# Side-chain edits in a minibinder against a DUF5619 domain-containing protein

The target was a DUF5619 domain-containing protein from Eubacteriales.

Target sequence: MKAPKEIASKAERYEELKKEIDTLYEELEEFANANGFEDFWINGFGVSQEPNGEEQFNGEYCDQWMRGEDSGDGIYYYPIEGSTQYFWIAYAF

Starting minibinder: SEKELRRKKVRFLLIAKEVLREGLYSTEDDFRRLLRARVAEKGIPLDDEMLDFIDFASEIVGEELKKGSTVYEIRQRLFDAFLN

A model of the two together, with the target as the first chain:
Amino acid sequence: MKAPKEIASKAERYEELKKEIDTLYEELEEFANANGFEDFWINGFGVSQEPNGEEQFNGEYCDQWMRGEDSGDGIYYYPIEGSTQYFWIAYAF
Amino acid sequence: SEKELRRKKVRFLLIAKEVLREGLYSTEDDFRRLLRARVAEKGIPLDDEMLDFIDFASEIVGEELKKGSTVYEIRQRLFDAFLN
């Protein structure tokens, strides 16, 4: 049985989206590295309504990092211009 | 200690990320060679543990290359393998 054309078209779109994700990740990581994250492993990026957790402060690193601990992880939040949402960077050290 | 091992793994993964982003490899052996050279270039001793890190990461990269994985997908797998 040959693959239906509709399924093949979806697979092609899937591959395109993967390439787009790769490009966006590089761009977001470039921003993060330019803004003090070059020595952190970046777990991911996103947009959310508000910071959460005690170790996450608007414009500050997690408490573990601020206390000088050897390892940990956190989420750094940036207010988005003209929005009620925050851009966030999830990181590990 | 557990904290020292995690720190060593994170430092290593950052070096591996540099090699991944450069994309100058096409095989597991290419990646292993470039990664080993980069670790040494950073002044990090190639002790048994670091050699194990290099081998483990290179095997993962080799597997992912055969799948046609993107750099993003390889990074996620490396993180999961080392720090999860």
């Amino acid at each position: 049985m040959k693959a239906p054309k509709e399924i093949a078209s979806k697979a092609e779109r899937y591959e395109e989206l993967k390439k787009e994700i790769d490009t966006l990740y590089e761009e977001l990581e470039e921003f993060a590295n330019a803004n003090g994250f070059e020595d952190f492993w970046i777990n991911g990026f996103g947009v959310s309504q508000e910071p959460n957790g005690e170790e996450q402060f608007n414009g500050e690193y997690c408490d573990q990092w601020m206390r000088g601990e050897d390892s940990g992880d956190g989420i750094y939040y940036y207010p988005i211009e003209g929005s009620t949402q925050y851009f966030w960077i999830a990181y590990a050290f | 200690s557990e904290k020292e091992l995690r720190r060593k793994k994170v430092r290593f993964l950052l070096i591996a990320k540099e090699v991944l982003r450069e994309g100058l490899y096409s095989t597991e052996d290419d990646f292993r060679r470039l990664l080993r050279a980069r670790v040494a270039e950073k002044g990090i001793p190639l002790d048994d543990e670091m050699l194990d890190f290099i081998d483990f990461a290179s095997e993962i990269v080799g597997e992912e290359l055969k799948k046609g994985s993107t750099v993003y997908e390889i990074r996620q797998r490396l993180f999961d393998a080392f720090l999860n």

All structures and effects on binding described here were predicted by computer, and none was measured.

## Binder helices 1 and 4 opposite target D70 and W41

Round 1 applied K3L/R75N to the starting design, the first parent sequence. Binder K3, in helix 1, lay against target D70, while R75, in helix 4, rested on target Y25 and W41 and formed a salt bridge with E29. Predicted binding was essentially unchanged, and the parent was retained. L3 still touched target D70, and N75 stayed on Y25 and W41, hydrogen bonding to Y25. Gains elsewhere, such as a bond from the binder's G68 backbone to target K18, may have offset losses that included the salt bridge between binder R6 and target D73.

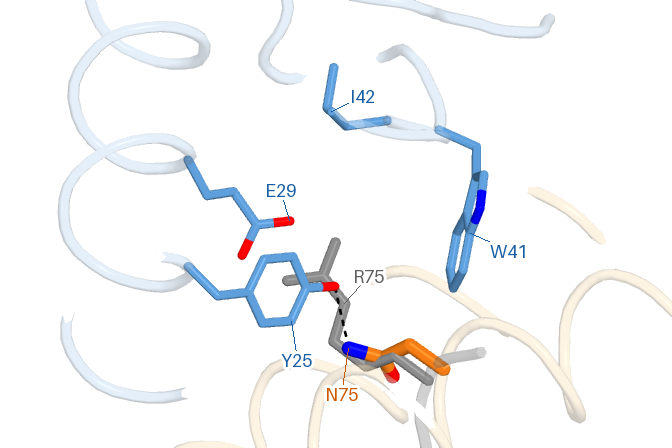
R75N is shown with target Y25, E29, W41 and I42, with the old side chain gray, the new one orange and target residues blue. The close-ups each come from a single predicted structure, whose polar contacts are dashed; the description keeps to bonds found in a majority of the models.

Round 2 combined R7K/F79V. Binder R7 touched target D70, and F79 sat against target W41, N43 and A92. The variant was a poorer predicted binder and was set aside. It could not be placed reliably on the target, so its contacts were unknown. Valine may have been too small to cover the surface under the phenyl ring, although neither edit was tested alone.

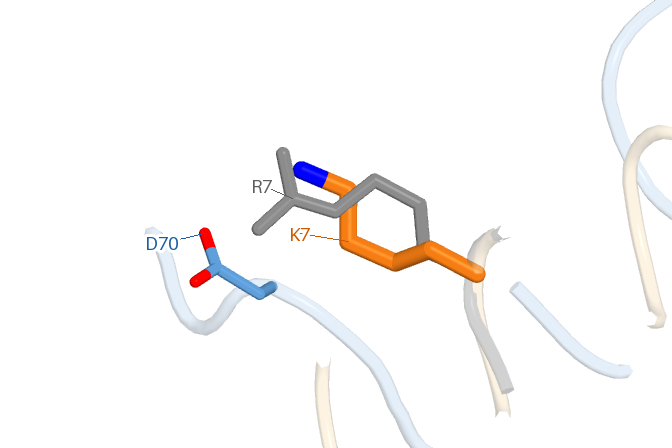
R7K is shown beside target D70.

Round 3 tested R7K/K17L, altering the binder arginine next to target D70 and the helix 1 lysine that formed a salt bridge with target E29. The pair was predicted to diminish binding sharply and was dropped. No dependable complex emerged. Leucine cannot pair with a carboxylate, which suggested one cause, but the effect of R7K could not be separated from it.

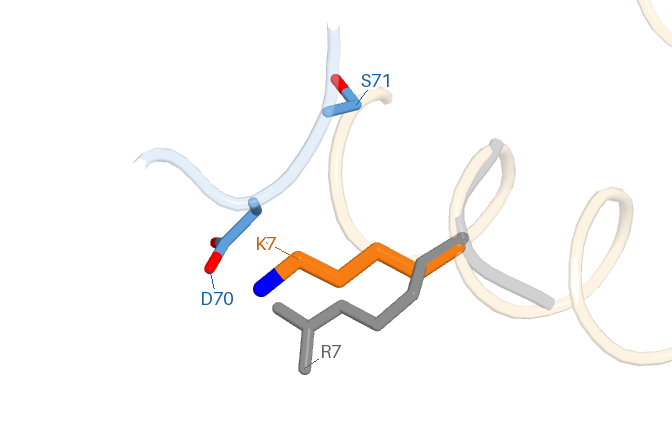
R7K is shown with target D70 and S71, with the variant superimposed on the parent's pose.

Round 4 made the single edit F79->Y, at the binder ring that contacted target W41, N43 and A92. It came out level in the prediction, and phenylalanine stayed. Y79 kept target W41 and N43 but no longer touched A92, suggesting that the shared aromatic ring did most of the work and the hydroxyl brought no net benefit.

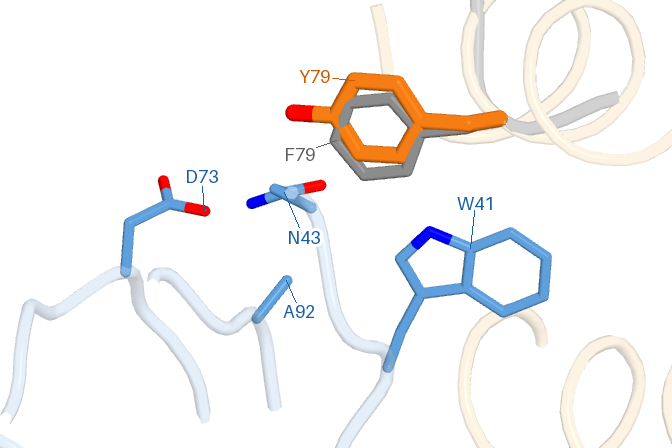
F79->Y is shown among target W41, N43, D73 and A92.

## Contacts along the target helix and around target D39

Round 5 introduced R7S/T70R. Binder R7 lay against target D70, and T70, in the loop before helix 4, against K18 and D22 of the target helix. The modelled interface deteriorated, so the parent was kept. The binding geometry was too uncertain to interpret. An arginine near target K18 might have been repelled, but shortening binder residue 7 could also have contributed.

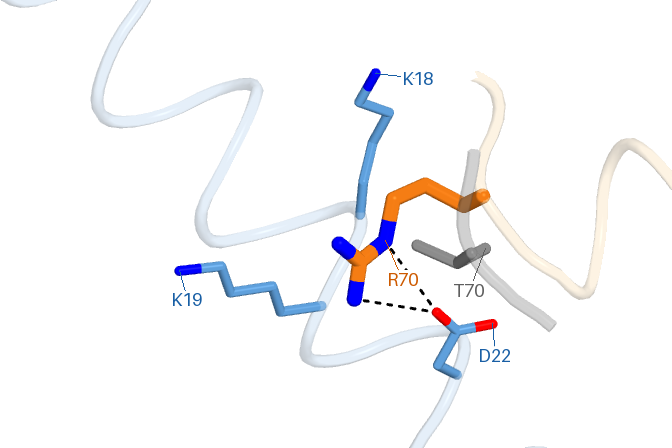
T70R is shown with target K18, K19 and D22.

Round 6 altered helix 4 with Y72H/R75Q. Binder Y72 contacted target I21, D22 and Y25, with a hydrogen bond from its backbone to D22, while R75 engaged target Y25, W41 and E29. Predicted binding hardly moved, and the edits were not adopted. H72 preserved the backbone bond but lost target I21, and Q75 touched only W41. Binder R21 gained salt bridges to target D22 and E26, which may have compensated.

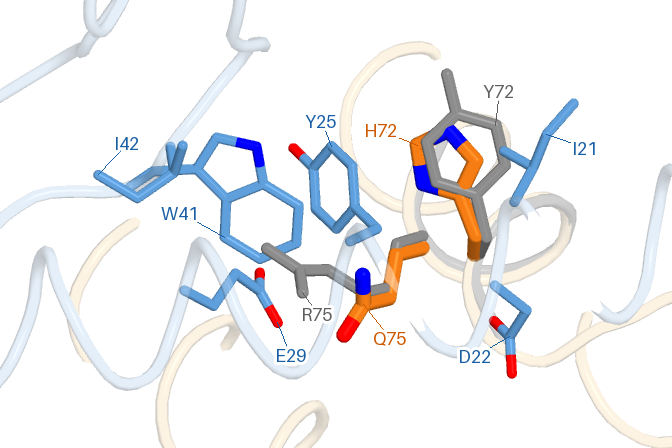
Y72H/R75Q is shown with target I21, D22, Y25, E29, W41 and I42.

Round 7 brought in L14Y/T70K. Binder L14, in helix 1, rested on target D39 and W41, and T70 on target K18 and D22. The variant came out far behind in the prediction and was discarded. Its position on the target was unresolved. As in round 5, a positive charge had been put close to target K18, and the tyrosine may also have set a hydroxyl where it was poorly accommodated. Either could have been responsible.

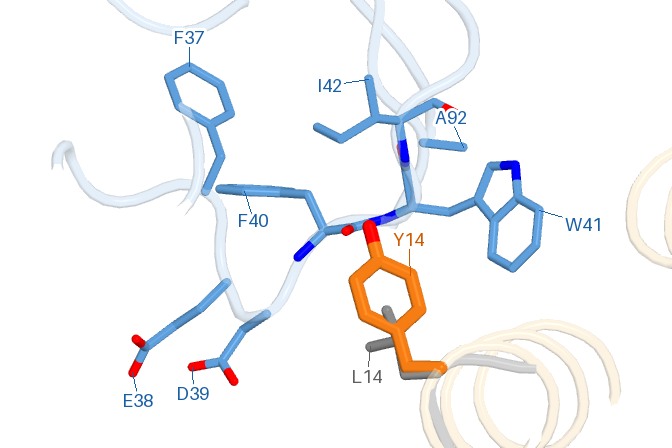
L14Y is shown with target F37 through I42 and A92, with the variant superimposed on the parent's pose.

Round 8 examined R6Q/L14Y. Binder R6 touched target S71, hydrogen bonded to the backbone of G72 and F93, and formed a salt bridge with D73; binder L14 lay on target D39 and W41. This was a much poorer predicted binder and was not kept. No reliable arrangement of the chains was found. Glutamine lacks the charge and reach of arginine and probably could not sustain that network, though L14Y remained a possible cause too.

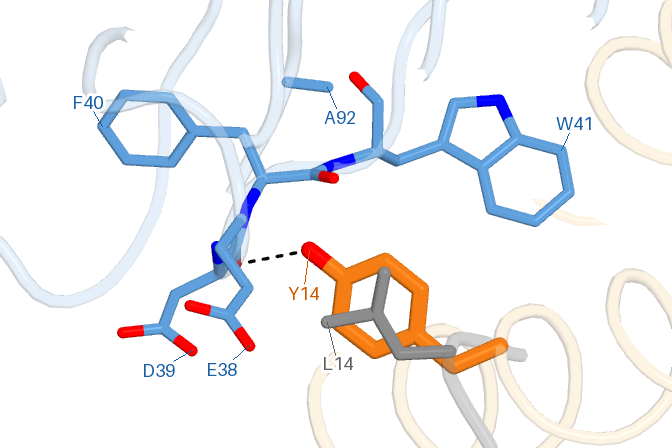
L14Y is shown with target E38, D39, F40, W41 and A92.

## Binder helix 1 against the target strands

Round 9 consisted of V10->I, at a binder residue that contacted target F93. The edit was predicted to boost binding, and the variant became the parent sequence. I10 reached target A92 as well as F93. The extra carbon probably filled space against the end of the target strand while preserving the branched, nonpolar character of valine.

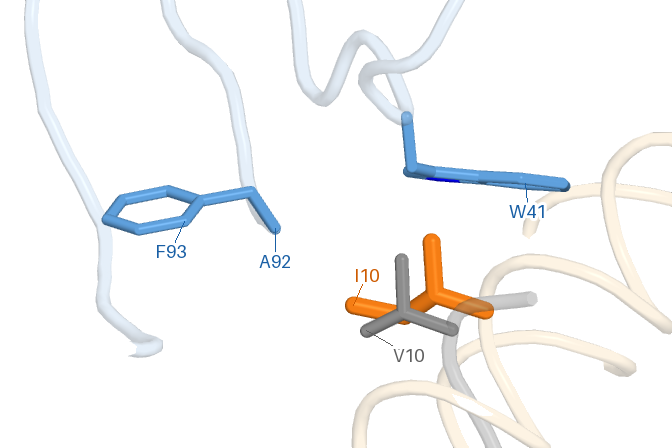
V10->I is shown with target W41, A92 and F93.

Round 10 tried R7E/L14F. In this parent, binder R7 had no persistent contact with the target, whereas L14 touched target D39, F40 and W41. The modelled interface neither improved nor deteriorated appreciably, and the parent stood. E7 likewise found no stable partner, F14 touched only target W41, and binder I10 lost A92 and F93. New contacts, including hydrogen bonds from binder Q76 to target W41 and from the binder's G68 backbone to target K18, may have balanced this. An aromatic ring at position 14 was therefore tolerable, at least in this setting.

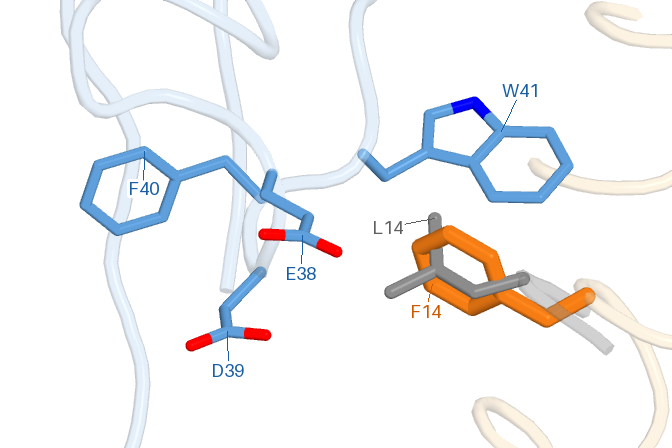
L14F is shown beside target E38, D39, F40 and W41.

Round 11 paired R6M/Y72H. Binder R6 engaged target S71, G72, D73 and F93, while Y72 lay on target I21 and Y25 and bonded through its backbone to D22. The modelled interface deteriorated severely, and both edits were abandoned. The complex was too poorly defined to assign contacts. Because Y72H had been tolerated in round 6, the likelier cause was methionine, which offers neither the charge nor the hydrogen bond donors of arginine.

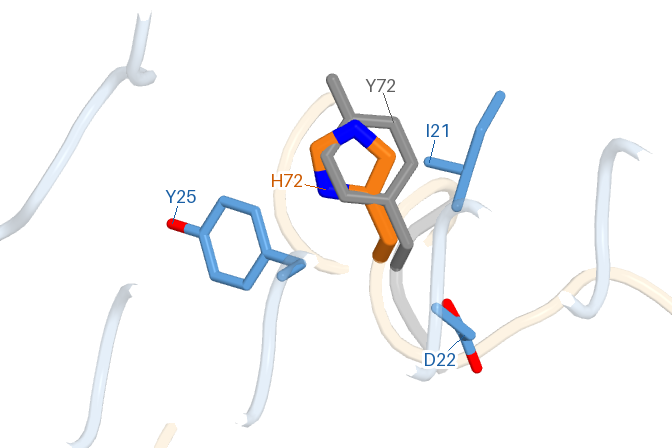
Y72H is shown with target I21, D22 and Y25.

## The binder loop and the contact faces of helices 1 and 4

Round 12 applied T70Y/R75Q. Binder T70 touched target K18 and D22. Binder R75 lay on target Y25 and W41, paired with E29 and hydrogen bonded to the backbone of I42. The variant came out ahead in the prediction, and both edits joined I10 in the parent sequence. Y70 spread across target K18, K19 and D22 and bonded to the backbone of E15, while Q75 kept W41 and hydrogen bonded to E29. Binder R21 exchanged a salt bridge with target E30 for one with D22 and also touched E26. The broader reach of tyrosine offered a plausible explanation, but neither edit was isolated.

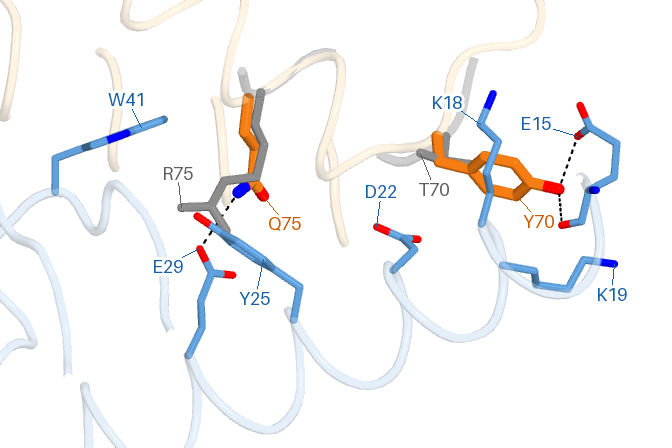
T70Y/R75Q is shown with target E15, K18, K19, D22, Y25, E29 and W41.

Round 13 made K3->R, replacing the binder lysine that rested against target D70. It was predicted to diminish binding, so lysine remained. R3 formed a salt bridge with D70, ordinarily a favorable interaction, and the contacts did not explain the decline.

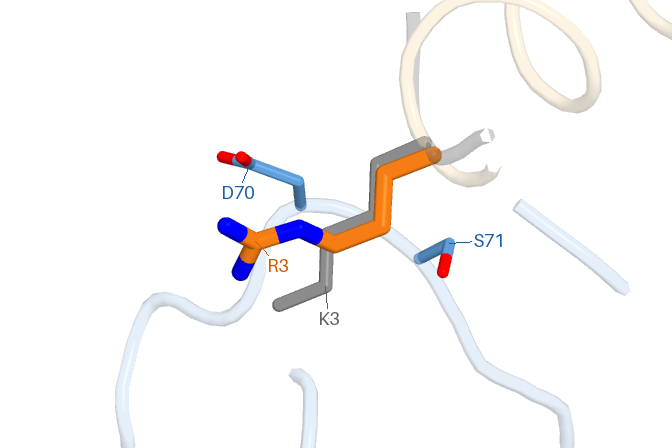
K3->R is shown beside target D70 and S71.

Round 14 tested R6I/I10L. Binder R6 bonded to the target backbone at G72 and F93 and paired with D73, and I10 sat on target A92 and F93. A far poorer predicted binder resulted, and the parent was retained. The variant had no well-defined placement. This repeated the pattern of rounds 8 and 11 and again pointed to loss of the arginine network, although the different branching of leucine at position 10 may have added to it.

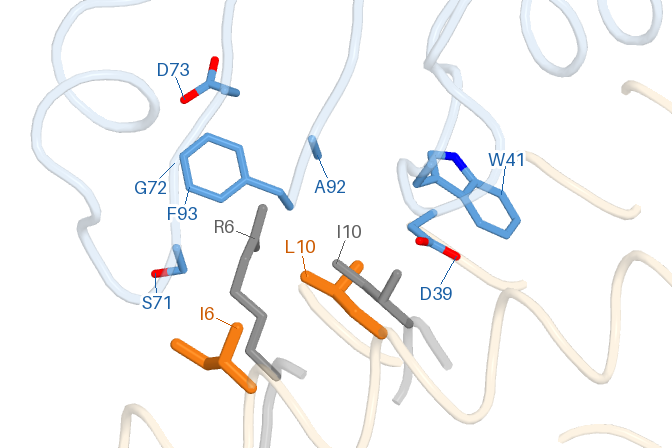
R6I/I10L is shown with target D39, W41, S71, G72, D73, A92 and F93.

Round 15 introduced L13M/V71P. Binder L13 contacted target W41, and V71, at the start of helix 4, only grazed target D22. The modelled interface improved, and both edits were carried into the parent sequence. M13 remained on W41, and P71 settled against D22. Flexible methionine may have fitted the indole ring more closely, and proline, which often suits the first turn of a helix, may have steadied that end of helix 4. Their contributions could not be told apart.

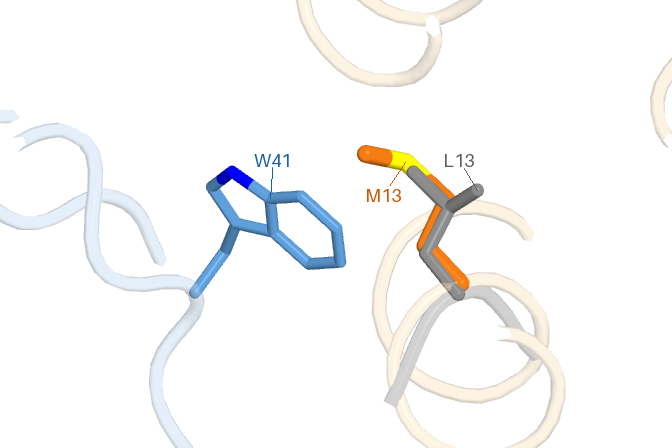
L13M is shown against target W41.

Round 16 examined R7->E, at a binder residue that only brushed target D70. Predicted binding stayed about the same, and arginine was kept. E7 made similarly marginal contact, and binder I10 lost its contact with target A92. Tolerance of a charge reversal suggested that position 7 contributed little, and that the declines in rounds 2, 3 and 5 owed more to the accompanying edits.

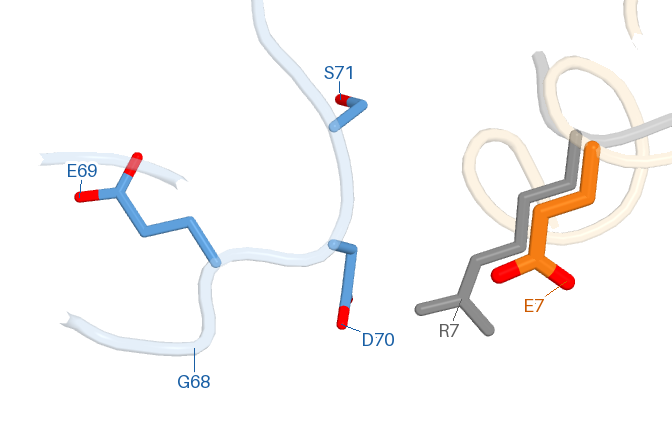
R7->E is shown with target G68, E69, D70 and S71.

## The whole interface

The best design was the parent established in round 15. It carried V10I/L13M/T70Y/V71P/R75Q and was a far better predicted binder than the starting design, with a confidently modelled interface.

Final minibinder: SEKELRRKKIRFMLIAKEVLREGLYSTEDDFRRLLRARVAEKGIPLDDEMLDFIDFASEIVGEELKKGSYPYEIQQRLFDAFLN

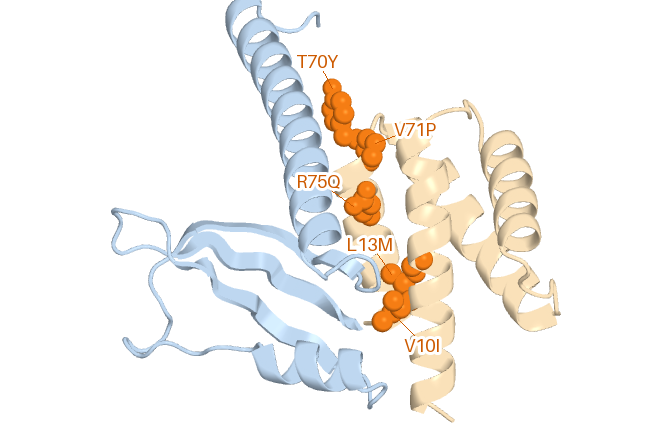
The whole final complex is shown with the target pale blue, the binder pale orange and the side chains that differ from the start as orange spheres.

Opposite the target strands, the predictions favored arginine at binder position 6, to engage target D73 and the backbone of G72 and F93, together with nonpolar cover for target W41, A92 and F93. That cover came from binder I10, M13, L14 and an aromatic ring at 79. V10->I was the only gain traced to a single edit.

Along the target helix, they favored binder Y70 over target K18, K19 and D22, P71 against D22, and a ring at 72 against Y25. Binder K17, R21 and E73 supplied complementary charges for target E29, D22 and K18, respectively. Position 75 needed no charge, as glutamine served there, and position 7 appeared permissive.

The predictions argued against arginine at binder position 3, despite its salt bridge. On the less direct evidence of paired edits, they also disfavored replacing R6, putting leucine at 17, shrinking F79 to valine, placing a positive charge at 70 and, least certainly, using tyrosine at 14.